The target is a bacterial NUDIX domain-containing protein.

Target sequence: MILEKQSVVLVHRPKYDDWSFPKGKLDGSESFRDAALREVEEETGLTCRLGRWLSDVQYVDAGGRQKVVRYWLMEVVGGDVAAHEPNAEIDAVEWVPIEGAAERLTHDLDRKLLAMVK

Starting minibinder sequence: QTRLERYVDKIKNLIDEAEAIIRRGPDSPEAQQELRDILNEIASLIEYARRGIPPSDFEPKAIVRRLRQ

Computed backbone of the complex, before any changes:
Amino acid sequence: MILEKQSVVLVHRPKYDDWSFPKGKLDGSESFRDAALREVEEETGLTCRLGRWLSDVQYVDAGGRQKVVRYWLMEVVGGDVAAHEPNAEIDAVEWVPIEGAAERLTHDLDRKLLAMVK
Amino acid sequence: QTRLERYVDKIKNLIDEAEAIIRRGPDSPEAQQELRDILNEIASLIEYARRGIPPSDFEPKAIVRRLRQ
Repeated sequence: MILEKQSVVLVHRPKYDDWSFPKGKLDGSESFRDAALREVEEETGLTCRLGRWLSDVQYVDAGGRQKVVRYWLMEVVGGDVAAHEPNAEIDAVEWVPIEGAAERLTHDLDRKLLAMVK
Repeated sequence: QTRLERYVDKIKNLIDEAEAIIRRGPDSPEAQQELRDILNEIASLIEYARRGIPPSDFEPKAIVRRLRQ
């Protein structure tokens, strides 16, 4: 059997010198699903079809507020990361083979969530 | 708009999506999984609403896949 050779998109943030999955903030009026799709398009130039809600992860920020990161699986349906214009927030966007993505990711939480889709 | 109203709006959007899946034909394994995922998401929103977490404290994050070319 030829395994599907899948890739995931990673983004690099120059401020933190890290590689992670695309992430944003929820506009108070958006659905969670629409916010996730919008943030991906803004950060990567990719148009996606929304897939599975994978998990929520909770943390407390520096101000003592409880925050929730909601992880989504998505499939690309359009766009091209090569067209992404580097900027102060995201200076690189890269397809990475899923087999090697854990080594490219900077944060343990992202690696844990990646394992759920392998 | 109040915190509870924002949660109700988000749940309504999920119900609309579930209805669309039903109209397209709910019988496939894929459609059934989508419906279960929507129900699980609604349950999580109800829990967060009961806990008083504002929707603005949510941060979407996306694992975007494709077949490697």

Every structure and outcome here is a model's prediction, not a laboratory measurement.

Trial 1 is D57L, which, per the model, probably does not alter affinity. In a binder loop, Asp57 rests against target Lys67 and forms a backbone hydrogen bond with target Val68. Leucine keeps both contacts and also reaches target Gln66, so the charge seems dispensable here. The starting design remains the incumbent.

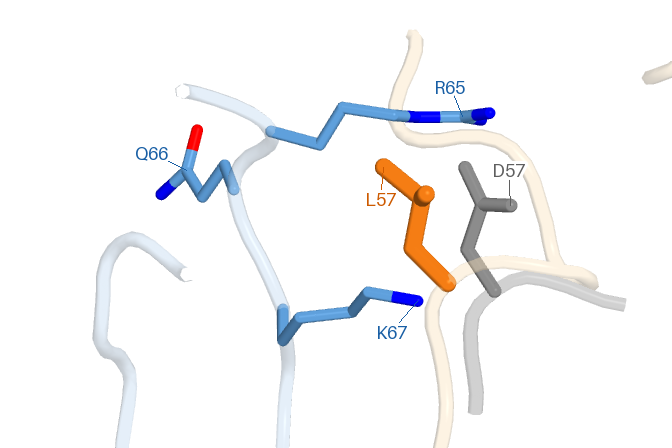
D57L beside target Arg65, Gln66 and Lys67, with the old side chain gray, the new one orange and target residues blue. These views use one predicted model apiece and draw its polar contacts as dashes; the discussion ignores those that don't recur across predictions.

With N13R and R51M in place in trial 2, predicted binding is about the same as the incumbent's. In the binder's first helix, Asn13 only grazes target Ser31, whereas arginine hydrogen-bonds to the target's Ser29 backbone and pairs with its Asp34. In the second helix, Met51 gives up a hydrogen bond to target Gln58. Gain and loss may cancel, or both may be minor. Neither mutation is kept.

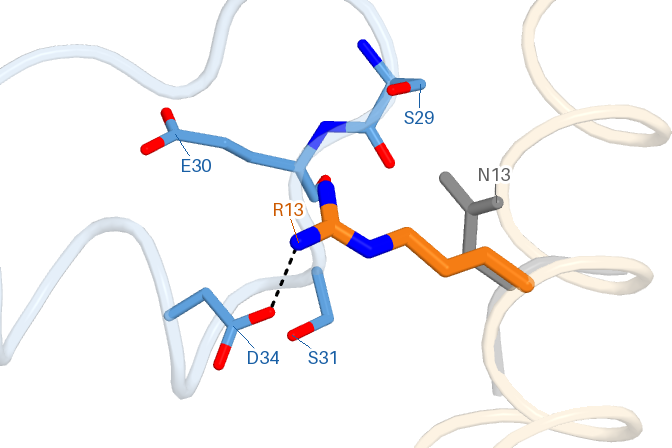
N13R near target Ser29, Ser31 and Asp34, with the old binder overlaid on the new pose.

With K61E installed, trial 3 is expected to give an inferior binder. Lys61, on the binder's strand, lies among target Phe21, Lys23, Val69 and Tyr71 and forms a salt bridge with target Asp110. The variant cannot be placed reliably, but glutamate would plausibly turn that attraction into repulsion. Lys61 stays.

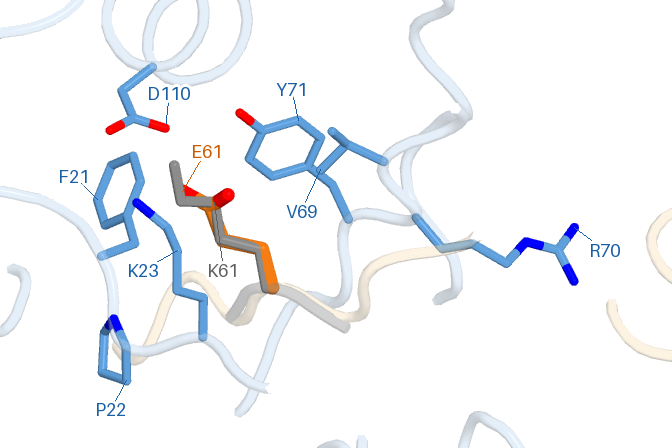
K61E among target Phe21, Lys23, Val69, Tyr71 and Asp110.

Scoring D37V with R68Y in trial 4 suggests poorer binding. Binder Asp37, in the second helix, only brushes target Arg52 and Trp53, and binder Arg68, in the tail, hardly meets target Lys5. These marginal contacts do not explain the loss, and the variant's placement is uncertain. Both mutations are dropped.

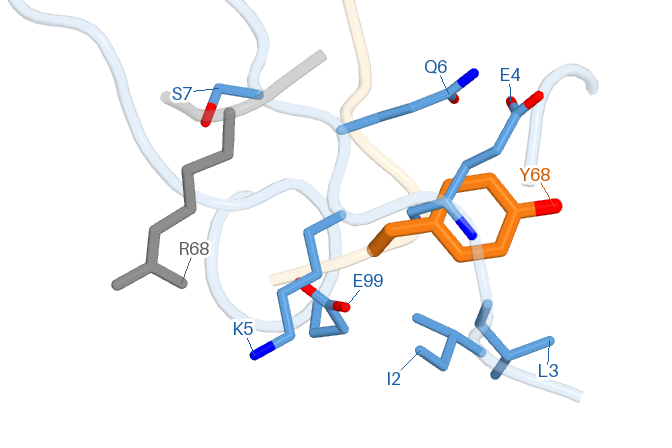
R68Y near target Glu4, Lys5 and Glu99, with the variant overlaid on the earlier pose.

Trial 5 combines E17Q and R51Y, which the model suggests lower affinity sharply. In the incumbent, Glu17 forms a salt bridge with target Arg33, and Arg51 hydrogen-bonds to target Gln58. No dependable structure shows what replaces these links. Since methionine is tolerated at binder position 51 in trial 2, tyrosine's rigid bulk is a likelier problem than that lost hydrogen bond, although this trial cannot separate the mutations. The pair is set aside.

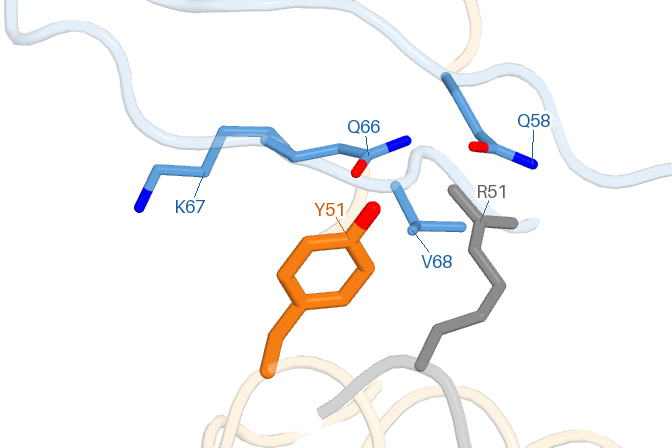
R51Y near target Gln58, Gln66 and Val68, with the variant overlaid on the earlier pose.

With K61I and R66V in place in trial 6, modelled binding is far weaker, and the binder has no clear placement. Isoleucine cannot keep Lys61's salt bridge to target Asp110, and valine has less reach than Arg66, which lies against target Val76 and Trp95. Both replacements generally suit strands, so the loss may reflect missing length and charge. The incumbent stands.

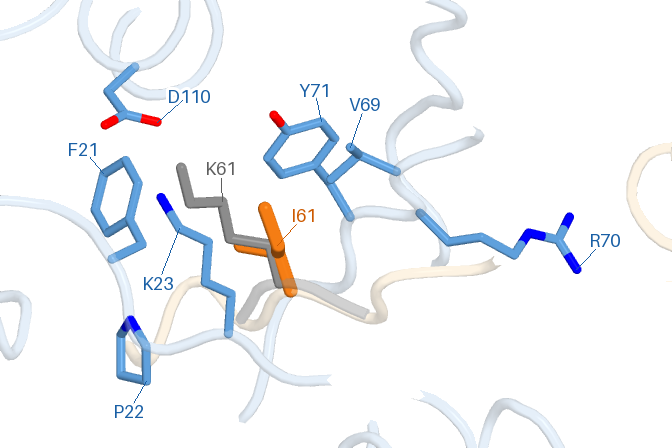
K61I among target Phe21, Val69, Tyr71 and Asp110.

Trial 7 installs V64N and R65I, and the binder is predicted to be much inferior. Binder Val64 sits among target Val9, Val40, Cys48 and Met74, while binder Arg65 hydrogen-bonds to target Gln6 and pairs with target Glu75. The new contacts are uncertain, but burying an amide in a nonpolar pocket and removing a salt bridge could each be costly. Neither is carried forward.

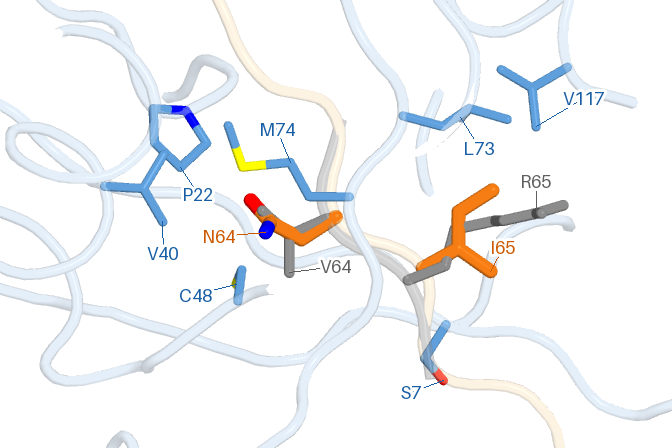
V64N and R65I with target Val40, Cys48, Leu73 and Met74.

Scoring P55N with I63A in trial 8 points to poorer binding, with no trustworthy structure. The binder's loop residue Pro55 merely skims target Leu26, whereas its Ile63 nestles among target Phe21, Leu54, Tyr71, Leu73 and Leu113. Alanine probably leaves that hydrophobic space underfilled, though a loop loosened by losing proline may contribute. The incumbent is unchanged.

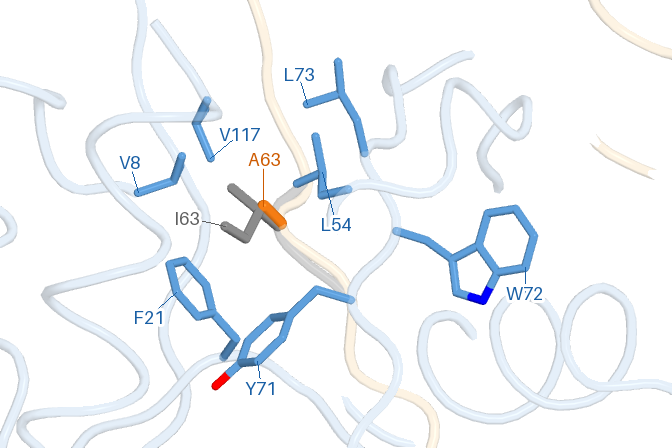
I63A among target Phe21, Leu54, Tyr71 and Leu73.

Per the model, A62V and I63T in trial 9 probably lower affinity greatly. Binder Ala62 touches target Met74 and shares a backbone hydrogen bond with target Pro22. Valine may crowd this close approach, while threonine brings a hydroxyl into Ile63's hydrophobic surroundings. Without a reliable structure both remain inferences, and the pair is dropped.

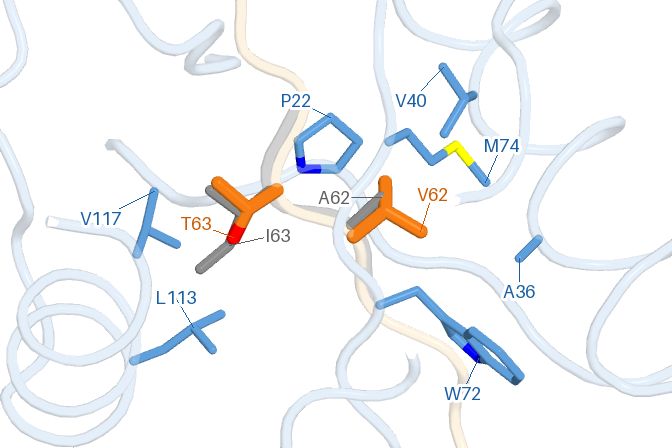
A62V and I63T with target Pro22, Trp72, Met74 and Leu113.

With V64F alone in trial 10, computed binding is far weaker than the incumbent's. The variant has no settled placement, but the pocket formed by target Val9, Val40, Cys48 and Met74 appears too small for an aromatic ring. Being hydrophobic is apparently not enough, and binder Val64 stays.

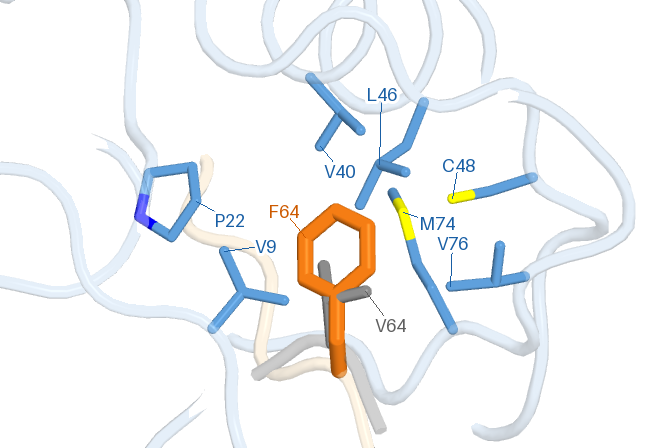
V64F among target Val9, Val40, Cys48 and Met74.

With F58L installed in trial 11, the binder is expected to prove far superior. At the start of the binder's strand, leucine meets the same target Leu26, Phe32 and Val68 as phenylalanine, though the backbone hydrogen bond to Leu26 is lost. The helices trade contacts too: binder Asn13 and Leu14 engage target Asp34 and Ser31, while the second helix loses packing against target Trp53, Asp56 and Trp72. Binder Glu17 also comes near the like-charged target Asp34. The smaller side chain may let the helices settle more favorably overall. This variant becomes the incumbent.

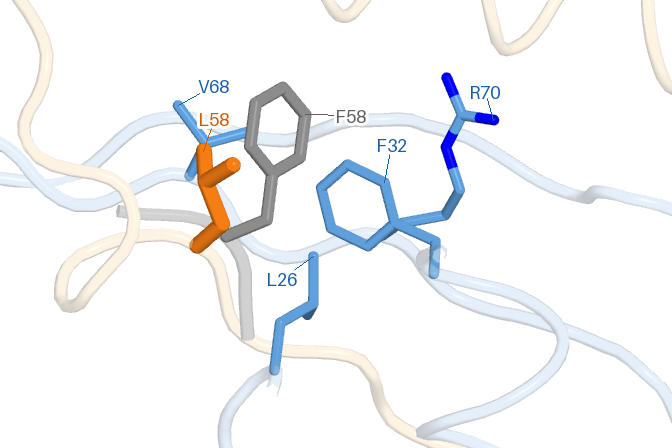
F58L beside target Leu26, Phe32, Val68 and Arg70.

Scoring L67P in trial 12 suggests unchanged binding. At the end of the binder's strand, Leu67 only brushes target Lys5 and Gln6, and proline adds just a faint contact with target Glu4. Proline usually disrupts strands, but is probably tolerated because this residue makes no backbone hydrogen bond to the target. The incumbent stands.

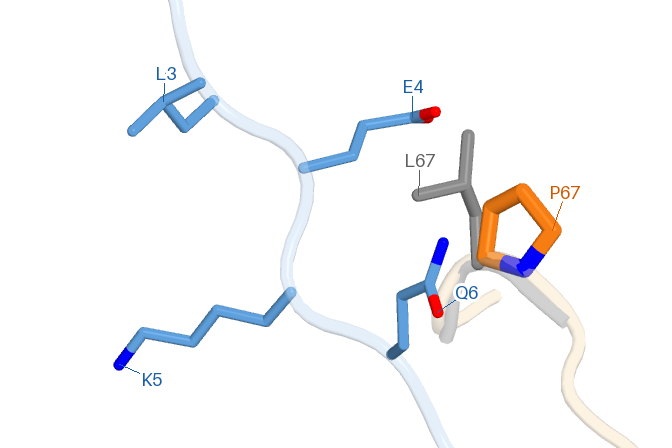
L67P beside target Glu4, Lys5 and Gln6.

Trial 13 is D57E, which the model expects to leave affinity about where it is. In the incumbent, Asp57 now forms salt bridges with target Arg65 and Lys67. Glutamate preserves both, along with the backbone bond to target Val68, although binder Glu59 loses a hydrogen bond to target Tyr59. The extra length seems to add little, and Asp57 stays.

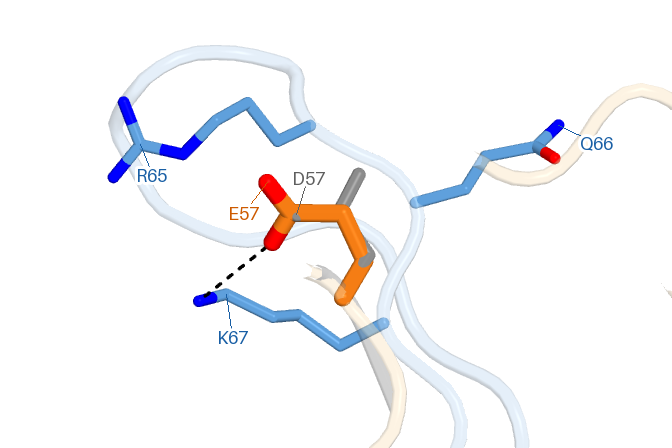
D57E beside target Arg65, Gln66 and Lys67.

With E41D and P60A in place in trial 14, predicted binding is stronger. In the binder's second helix, the shorter Asp41 keeps the salt bridge to target Arg70 but releases target Phe32 and Arg33. On the strand, Ala60 retains the backbone bond to target Gly24 and packing against target Ala35 and Ala36, while shedding proline's other packing. Binder Leu58 regains the backbone bond to target Leu26, so removing proline may let the strand relax, though either mutation could be responsible. Both enter the incumbent.

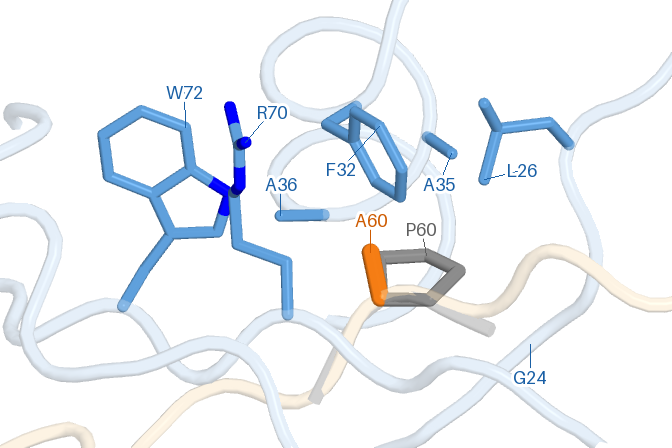
P60A with target Gly24, Leu26, Ala35 and Ala36.

Trial 15 installs I63F and V64W, and a far inferior binder is predicted. Binder Ile63 fills a site that includes target Phe21, Leu73 and Val117, and binder Val64 occupies the pocket that already disfavors phenylalanine. The variant cannot be positioned with confidence. Tryptophan's bulk could explain the loss alone, leaving the effect of I63F unknown. Neither is kept.

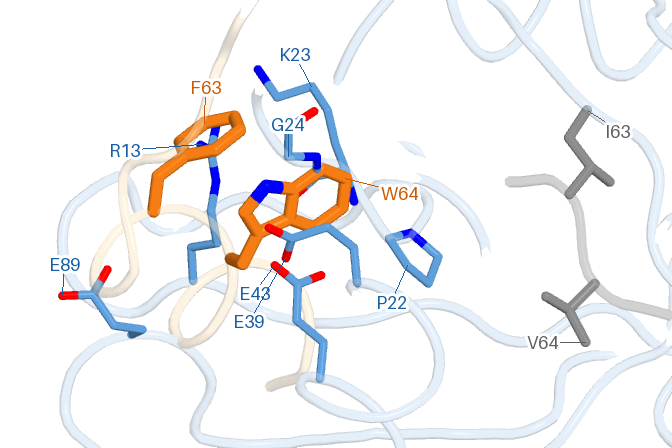
I63F and V64W with target Pro22, Lys23, Glu39 and Glu43, with the variant overlaid on the earlier pose.

Scoring E17Q with L67P in trial 16 suggests better binding. Binder Glu17 pairs with target Arg33 but also lies near the negative target Asp34. Glutamine trades both interactions for a hydrogen bond to Asp34, and binder Asp41 picks up target Arg33. Pro67 again makes only glancing contact. Since L67P alone is neutral on an earlier incumbent, relief of repulsion by E17Q is the likelier cause. The loss in trial 5 may therefore reflect R51Y or the different background. Both mutations are kept.

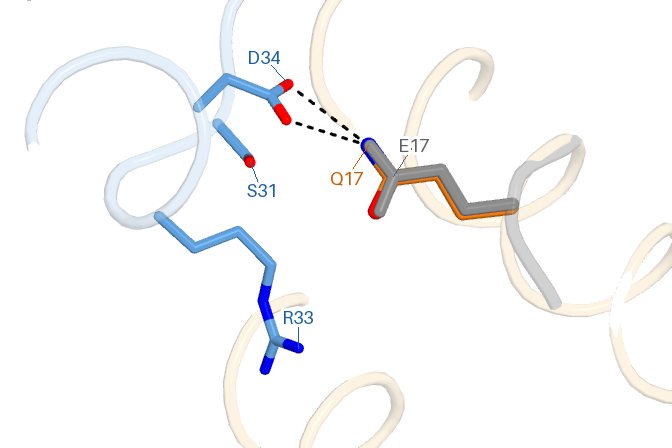
E17Q beside target Ser31, Arg33 and Asp34.

The best design carries E17Q, E41D, F58L, P60A and L67P. It is predicted to bind far better than the start, with a confidently modelled interface.

Final sequence: QTRLERYVDKIKNLIDQAEAIIRRGPDSPEAQQELRDILNDIASLIEYARRGIPPSDLEAKAIVRRPRQ

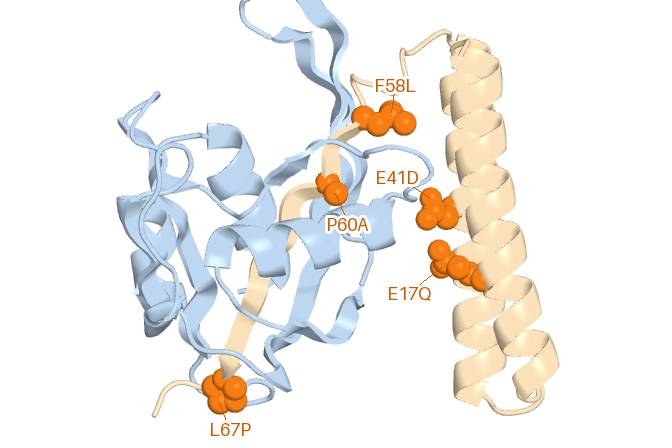
The final complex, with the target pale blue, the binder pale orange and side chains that differ from the start as orange spheres.

The predictions favor a binder whose strand, from position 58 to 66, hydrogen-bonds along the target's backbone and fits its side chains closely to the surrounding pockets. That means leucine rather than phenylalanine at 58, lysine at 61 to reach target Asp110, and aliphatic Ile63 and Val64 in the hydrophobic sites. The best design also has small alanines at 60 and 62, with Glu59 paired to target Lys23 and Lys67, Arg65 to target Glu75, and Arg66 lying against target Trp95.

On the binder's helices, the favored arrangement is a neutral hydrogen-bonding residue at 17, facing target Asp34, and an acid at 41, between target Arg33 and Arg70. Binder positions 57 and 67 tolerate the changes tried. The clearest things to avoid are an acid at 61 and an aromatic ring at 64. Paired mutations also argue, less directly, against polar residues at 63 or 64, a smaller side chain at 63 and a larger one at 62.